A binder for the large ribosomal subunit protein uL18 of Pseudomonas aeruginosa faced a mixed chemical problem. The site exposed aromatic and aliphatic side chains on a sheet and its loops, bordered by lysines and arginines, so nonpolar surface had to be covered right beside charges that prefer water.

Target sequence: MSVKKETRLRRARKARLKMRELETVRLCVYRSSQHIYAQVIAADGGKVLASASTLDKDLREGATGNIDAAKKVGQLVAERAKAAGVTQVAFDRSGFKYHGRVKALADAAREGGLEF

Starting helical minibinder: PSEEEREAIEREIVMRVGFIMYQVNLILQDIDDPELVRLYINRMYRNAVELRRLKAPRFKLEDLIVEVKKVRDLQASRSEEHFRALEEIISLLQ

Folding the sequences together gives this model.
């Protein structure tokens, strides 16, 4: 078995084990230049339990790429997650640094009642 | 359609856009693992089909199309199969 194939198989096994080991609902954040997205994802990674973004009608008014918008997204996703019966999540900052918009979203989600 | 139905459709569109964005991020994290990339692309495809069925307005898809094109371009030197699949997804979103 080649070194390349062994590396790929090891990574695939590692990713599958990571997904199984987490077995927790995740609050995931993604940001672009224009928008910020928050998703509460089931443990298996295949189902959205709650979502909010600056595309939402209630949040689309005004600027969508700033800290205030990120706070509103965090508040809304927390509200929707609680309505779906979810309060405990693991925070997945998706490789973004924990500051600015990502931090503002997380802080607002905690203030809205999500535990992580 | 009733106001309630229109709001449900809007919520579904926003959810599916966000979910595809999450898959884009997963591709970036797992770029060197073609099996995981295929899983994420398949999820994106199913959601893009639904966005087309829901007739999602272009302005809600613009940011998503830009991001999907970035990951498609990363596949050009990695996997022709995945490159083509991402082109199909972009076509569905446009």
């Amino acid at each position: 078995m080649s070194v390349k194939k062994e590396t790929r198989l090891r990574r695939a096994r590692k990713a599958r084990l990571k997904m199984r080991e987490l077995e927790t609902v995740r609050l995931c954040v993604y940001r672009s230049s224009q928008h910020i997205y928050a998703q509460v994802i089931a443990a298996d990674g295949g189902k959205v339990l709650a979502s909010a973004s600056t595309l939402d009608k209630d949040l689309r008014e005004g600027a969508t790429g700033n800290i205030d918008a990120a706070k509103k997204v965090g508040q809304l996703v927390a509200e929707r997650a609680k309505a779906a019966g979810v309060t405990q999540v693991a925070f997945d900052r998706s490789g973004f640094k924990y500051h600015g918009r990502v931090k503002a979203l997380a802080d607002a989600a905690r203030e809205g009642g999500l535990e992580f | 359609p009733s106001e309630e139905e229109r709001e449900a459709i809007e919520r579904e569109i926003v959810m599916r856009v966000g979910f595809i964005m999450y898959q884009v991020n997963l591709i970036l994290q797992d770029i060197d693992d073609p099996e995981l990339v295929r899983l994420y692309i398949n999820r994106m495809y199913r959601n893009a089909v639904e966005l087309r069925r829901l007739k999602a307005p272009r302005f809600k898809l613009e940011d998503l199309i830009v991001e999907v094109k970035k990951v498609r371009d990363l596949q050009a030197s990695r996997s022709e199969e995945h490159f083509r699949a991402l082109e199909e997804i972009i076509s569905l979103l446009q």

Every structure and effect on binding below was a prediction, plausible perhaps, but never measured.

## Candidate 1

The predicted consequence of N25→M for complex formation was a slight gain. In helix 1, asparagine had rested against target Y30 and S94; methionine kept only S94, but may have been easier to bury than an amide. This became the running best.

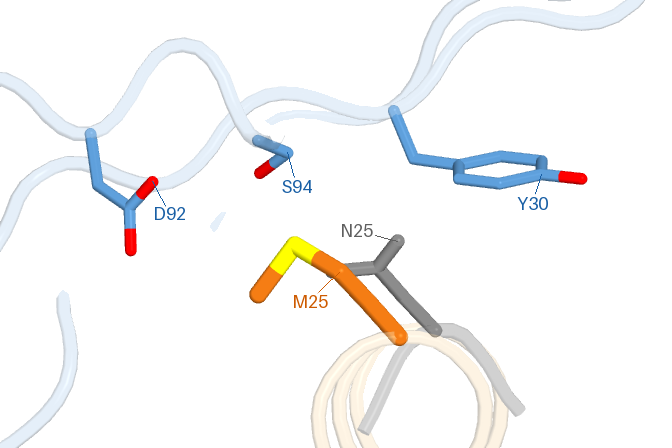
N25→M near target Y30, D92 and S94, with the old side chain gray, the new one orange and target residues blue. Throughout, dashed lines are the polar contacts of just the one model drawn; the text follows the consensus of the predictions, so the two can differ.

## Candidate 2

F19→Q yielded a binder expected to grip slightly less firmly than the running best, and was dropped. The helix 1 ring had covered target I41, G46 and V48. Glutamine reached only V48 and the binder shifted, suggesting that this patch preferred a broad aromatic face.

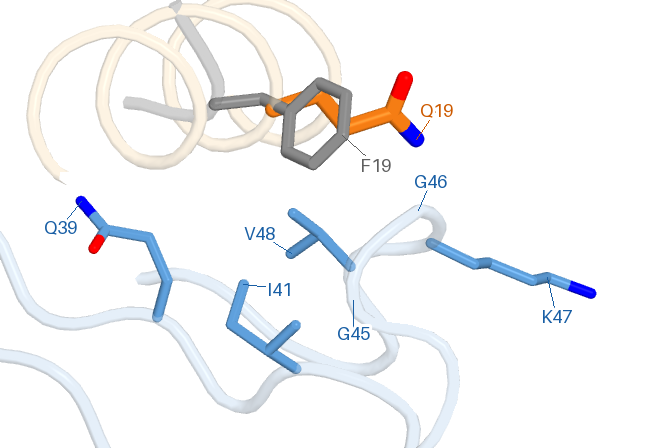
F19→Q near target I41, G46 and V48.

## Candidate 3

Y22→D with R43→Q was computed to be highly unfavorable, and was rejected. Binder Y22 had hydrogen-bonded to target R26 and lain against target C28 and I41, while R43, in helix 2, had bonded to the backbone of target G45. No reliable binding arrangement emerged afterward, and neither edit could be blamed alone.

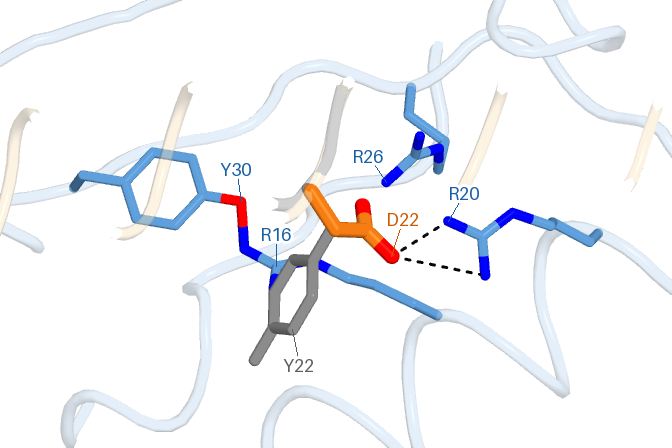
Y22→D, with the old binder overlaid on the new pose, near target R16, R20, R26 and Y30.

## Candidate 4

E10→W with E67→W was strongly unfavorable for predicted binding, and was discarded. In helix 1, W10 lay along target D56, K57 and R60 but could not form glutamate's salt bridge to R60. In helix 3, W67 retained a hydrogen bond to target Y30. Replacing two carboxylates with bulky rings may have suited this basic target poorly.

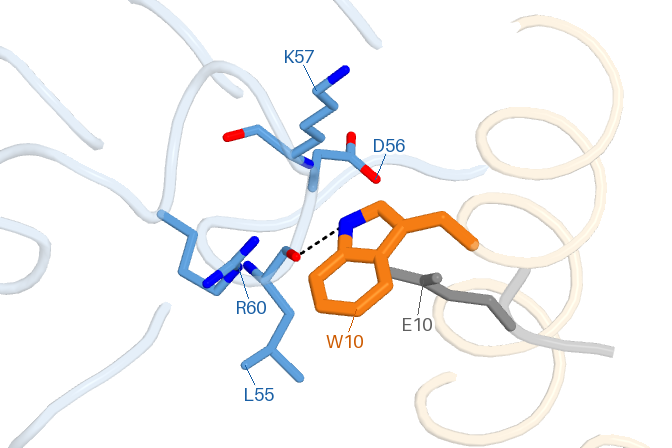
E10→W near target L55, D56, K57 and R60.

## Candidate 5

As a variant of the running best, F19→Y was modelled as about equally effective, and was not adopted. The hydroxyl allowed hydrogen bonds to the backbone of target G45 and G46, while contacts with target I41 and Q39 disappeared, apparently an even trade.

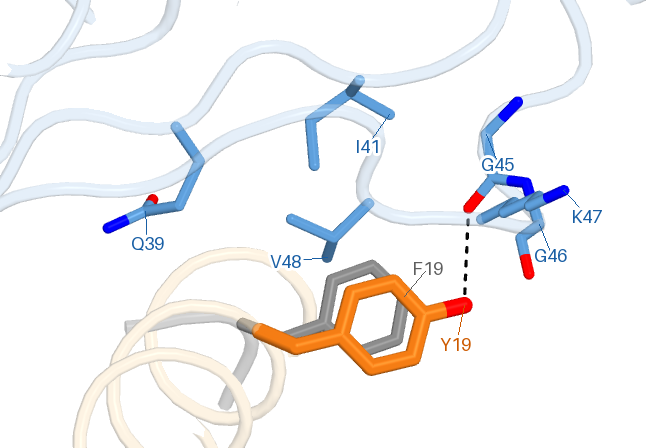
F19→Y near target Q39, I41, G45 and G46.

## Candidate 6

Y22→K left predicted potency about the same, and the running best stood. Lysine preserved the packing against target C28 and I41, presumably through its methylene chain. It formed a salt bridge with target D92, perhaps offset by having a like charge beside target R26 where tyrosine had offered a hydrogen bond.

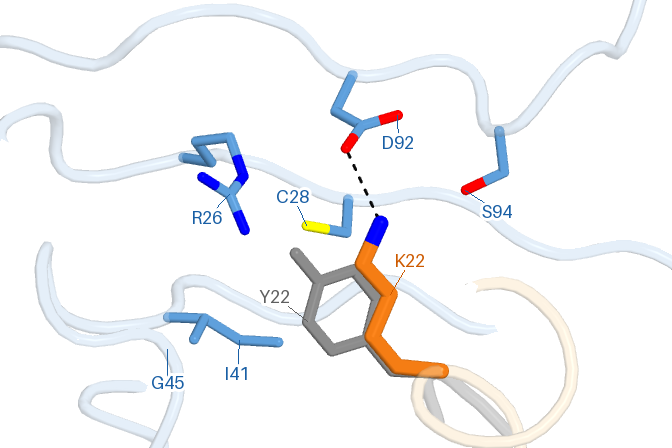
Y22→K near target R26, C28, I41 and D92.

## Candidate 7

E35→D made no appreciable difference to computed complex formation, and was set aside. This helix 2 position had lacked a stable partner and now paired with target R11. Exposed salt bridges often contribute little because water competes for both charges.

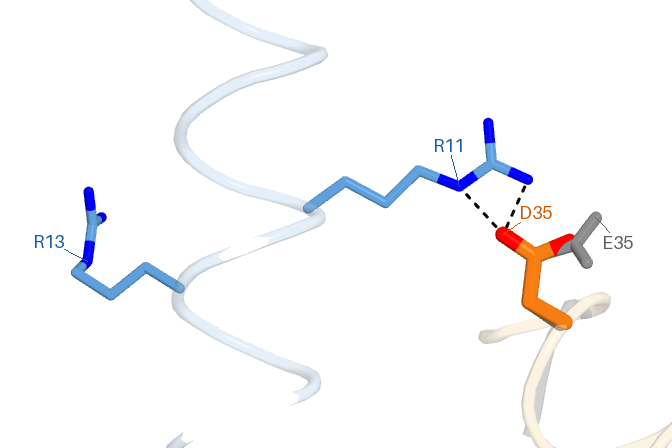
E35→D near target R11 and R13.

## Candidate 8

R11→D, F19→S and E67→V together yielded a binder predicted to grip far less firmly, with no dependable placement. They removed a positive charge near target R80, but also the ring covering target I41 and V48 and the hydrogen bond to target Y30. Their effects could not be separated, and none was kept.

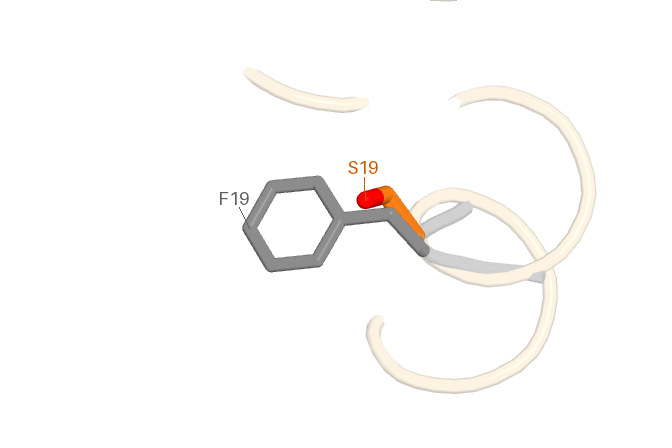
F19→S, with the old binder overlaid on the new pose and no target residue close enough to draw.

## Candidate 9

Toward this target, R43→L was modelled as unfavorable, and arginine stayed. Leucine could not replace the hydrogen bond to the backbone of target G45. The binder shifted and its E10 lost the salt bridge to target R60, suggesting that arginine had helped set the orientation.

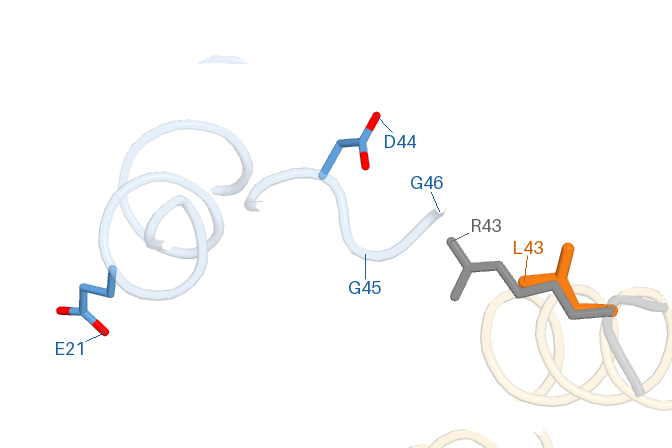
R43→L near target E21, D44, G45 and G46.

## Candidate 10

L36→Y was roughly neutral for predicted binding, and was not retained. In helix 2, leucine had only grazed target R20, whereas tyrosine leaned on target A15 and K18 and hydrogen-bonded to the A15 backbone. The contacts did not explain why nothing was gained.

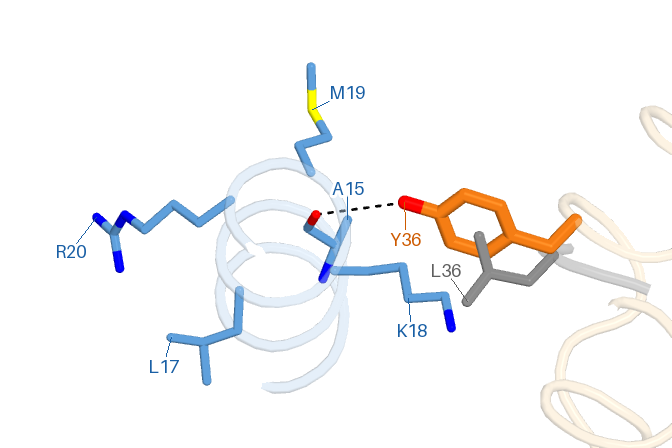
L36→Y near target A15, K18 and R20.

## Candidate 11

The variant carrying F19→Y and M21→I was predicted to be a stronger binder, and became the running best. Y19 again bonded to the backbone of target G45 and G46, while I21, in helix 1, met target Y30 and Y37 as methionine had. Since F19→Y alone had been neutral, the gain pointed to isoleucine or to the combination. A stiffer, branched side chain may have lost less freedom on settling against those rings.

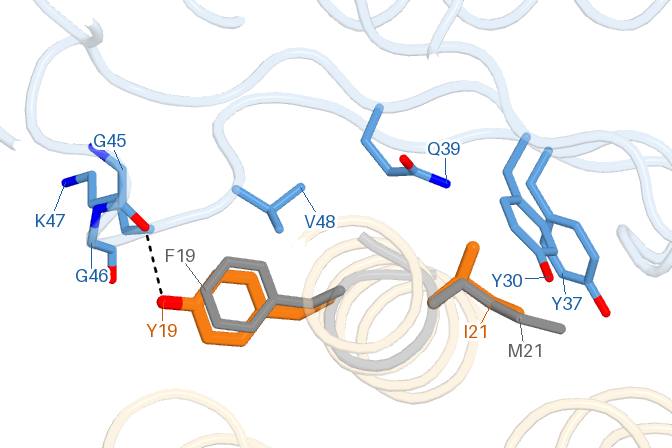
F19→Y and M21→I near target Y30, Y37, G45 and G46.

## Candidate 12

P1→M, K60→L and V66→R rendered the binder more potent in the prediction, and all were carried forward. In helix 3, leucine settled onto target L55, which lysine had merely brushed, and R66 made a new, faint contact with target Q34. Position 1 still had no lasting partner. Better nonpolar packing was a plausible explanation, although no edit was tested alone.

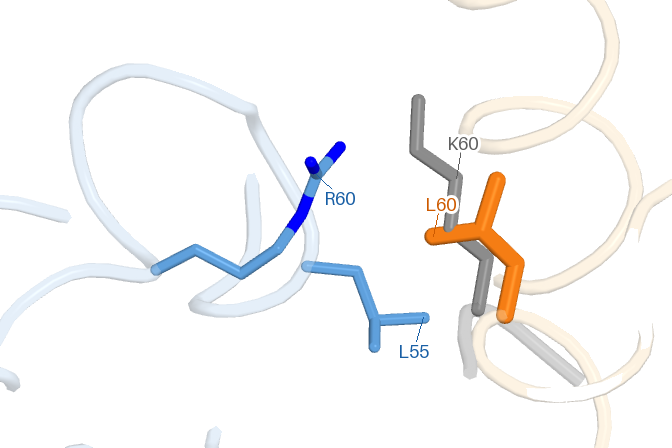
K60→L near target L55 and R60.

## Candidate 13

L28→Y had little computed consequence for complex formation, and was left out. The helix 1 tyrosine lay against target Y30, which leucine had scarcely reached, but helix 2 lost packing on target A15 and M19, possibly cancelling the benefit.

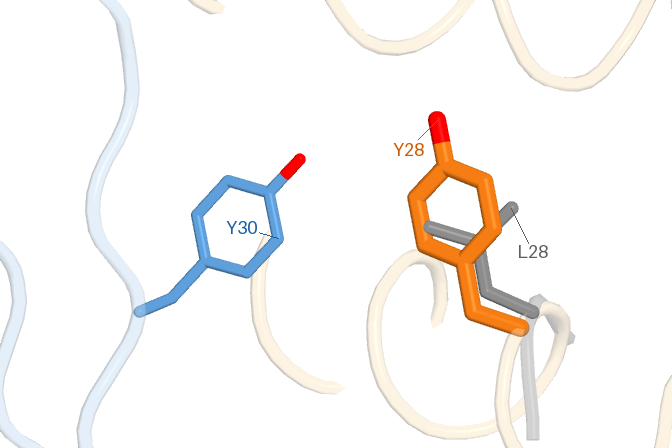
L28→Y near target Y30.

## Candidate 14

G18→L yielded a binder expected to grip far less firmly, so glycine remained. Glycine, in helix 1, had lightly touched target Y37 and Q39. Leucine pressed against target Y37, S51, A52 and S53, while binder V14 and M15 lost packing contacts. The added bulk probably wedged the helix away from the sheet.

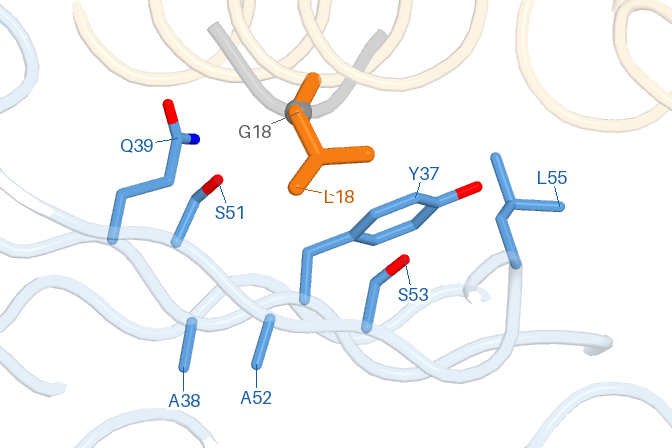
G18→L near target Y37, Q39, S51, A52 and S53.

## Candidate 15

M15→E had essentially no predicted effect on binding, and was not kept. Glutamate loosened methionine's contact with target V48 and S51, but new polar pairs elsewhere, including binder R11 with target D56, may have compensated.

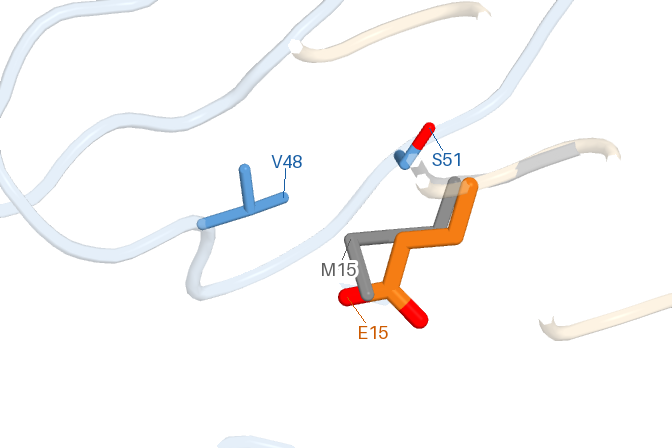
M15→E near target V48 and S51.

## Candidate 16

M15→F, D30→Y and L60→Y were jointly unfavorable for modelled binding, and were rejected. F15 kept methionine's partners, target V48 and S51. However, Y30 in helix 1 forfeited a salt bridge to target K18, and Y60 exchanged packing on target L55 for a hydrogen bond to target R60. Either loss could have contributed.

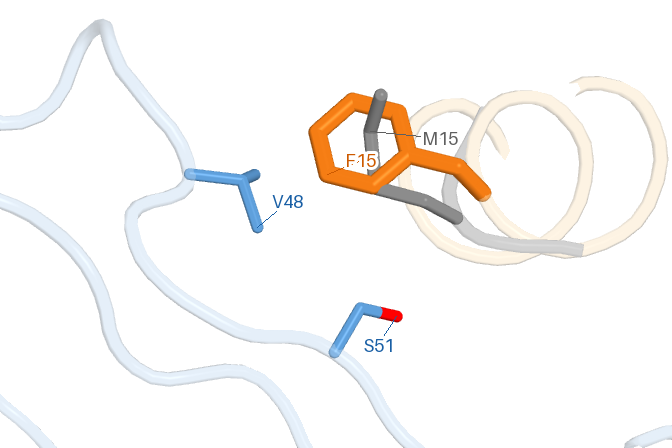
M15→F near target V48 and S51.

## Candidate 17

As a variant of the running best, R11→E was computed to bind about equally well, and was passed over. Reversing this helix 1 charge removed the apparent repulsion from target R80, but glutamate found no stable partner, and binder D33 lost its salt bridge to target K14.

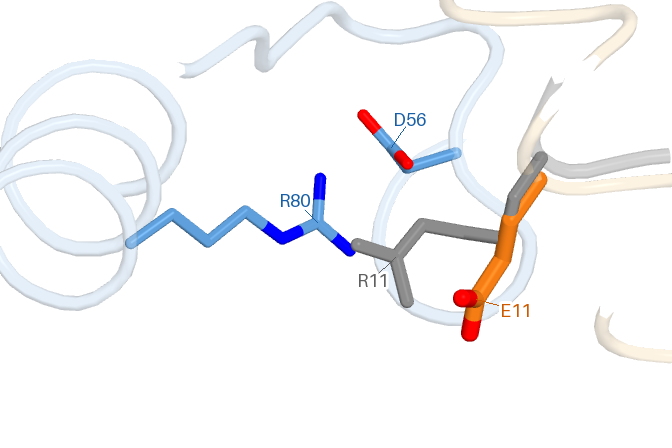
Binder R11→E near target D56 and R80.

## Candidate 18

V17→W, I21→V and Y22→M rendered the binder far less potent in the prediction, and were discarded. The original helix 1 residues had covered target L55, Y30, Y37, C28 and I41; their replacements gave no convincing complex. Tryptophan may have crowded the interface, but the three effects were inseparable.

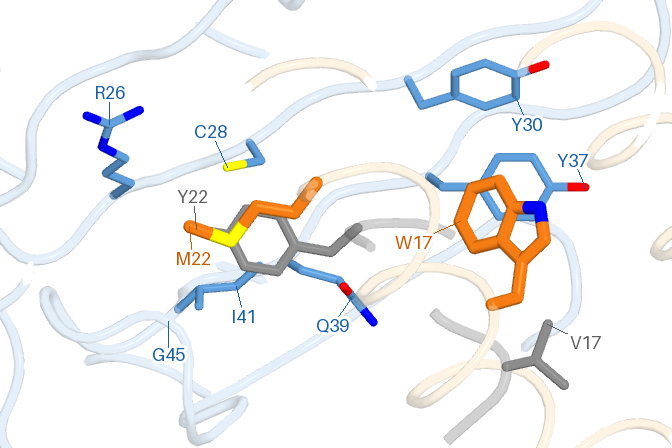
Y22→M and V17→W near target C28, Y30, Y37 and I41.

## The final design and what the target favored

Candidate 12 was the best overall, with far better predicted binding than the start. It carried P1→M, F19→Y, M21→I, N25→M, K60→L and V66→R.

Final sequence: MSEEEREAIEREIVMRVGYIIYQVMLILQDIDDPELVRLYINRMYRNAVELRRLKAPRFLLEDLIREVKKVRDLQASRSEEHFRALEEIISLLQ

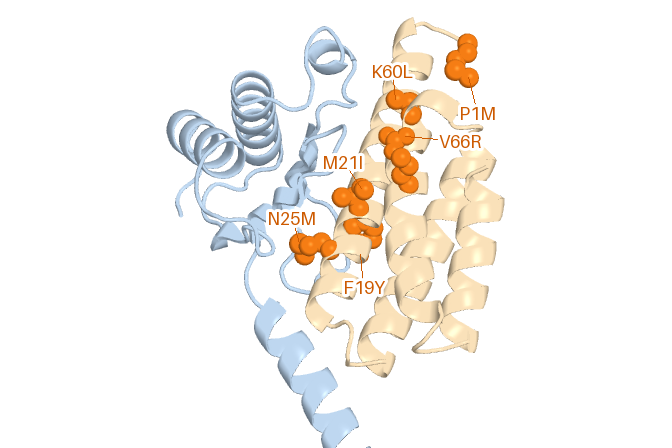
The final complex, with the target pale blue, the binder pale orange and side chains that differ from the start as orange spheres.

The predictions favored a largely nonpolar face on helix 1: V14 and V17 against target L55, I21 against target Y30 and Y37, and M25 by target S94, with glycine at 18 allowing close approach. Position 19 suited an aromatic ring, and position 22 accepted tyrosine or lysine against target C28 and I41. From helix 3, L60 extended the cover over target L55.

Around this core, the favored design placed E10, D30 and D33 opposite target R60, K18 and K14, respectively. Hydrogen bonds joined R43 to the backbone of target G45, D63 to target S32 and Y37, and E67 to target Y30. Single edits at binder positions 11, 15, 28, 35 and 36 changed little, even when they added contacts. The predictions argued against bulk at 18, loss of the ring at 19, leucine at 43, and combined edits that stripped peripheral carboxylates or reshaped several core side chains at once.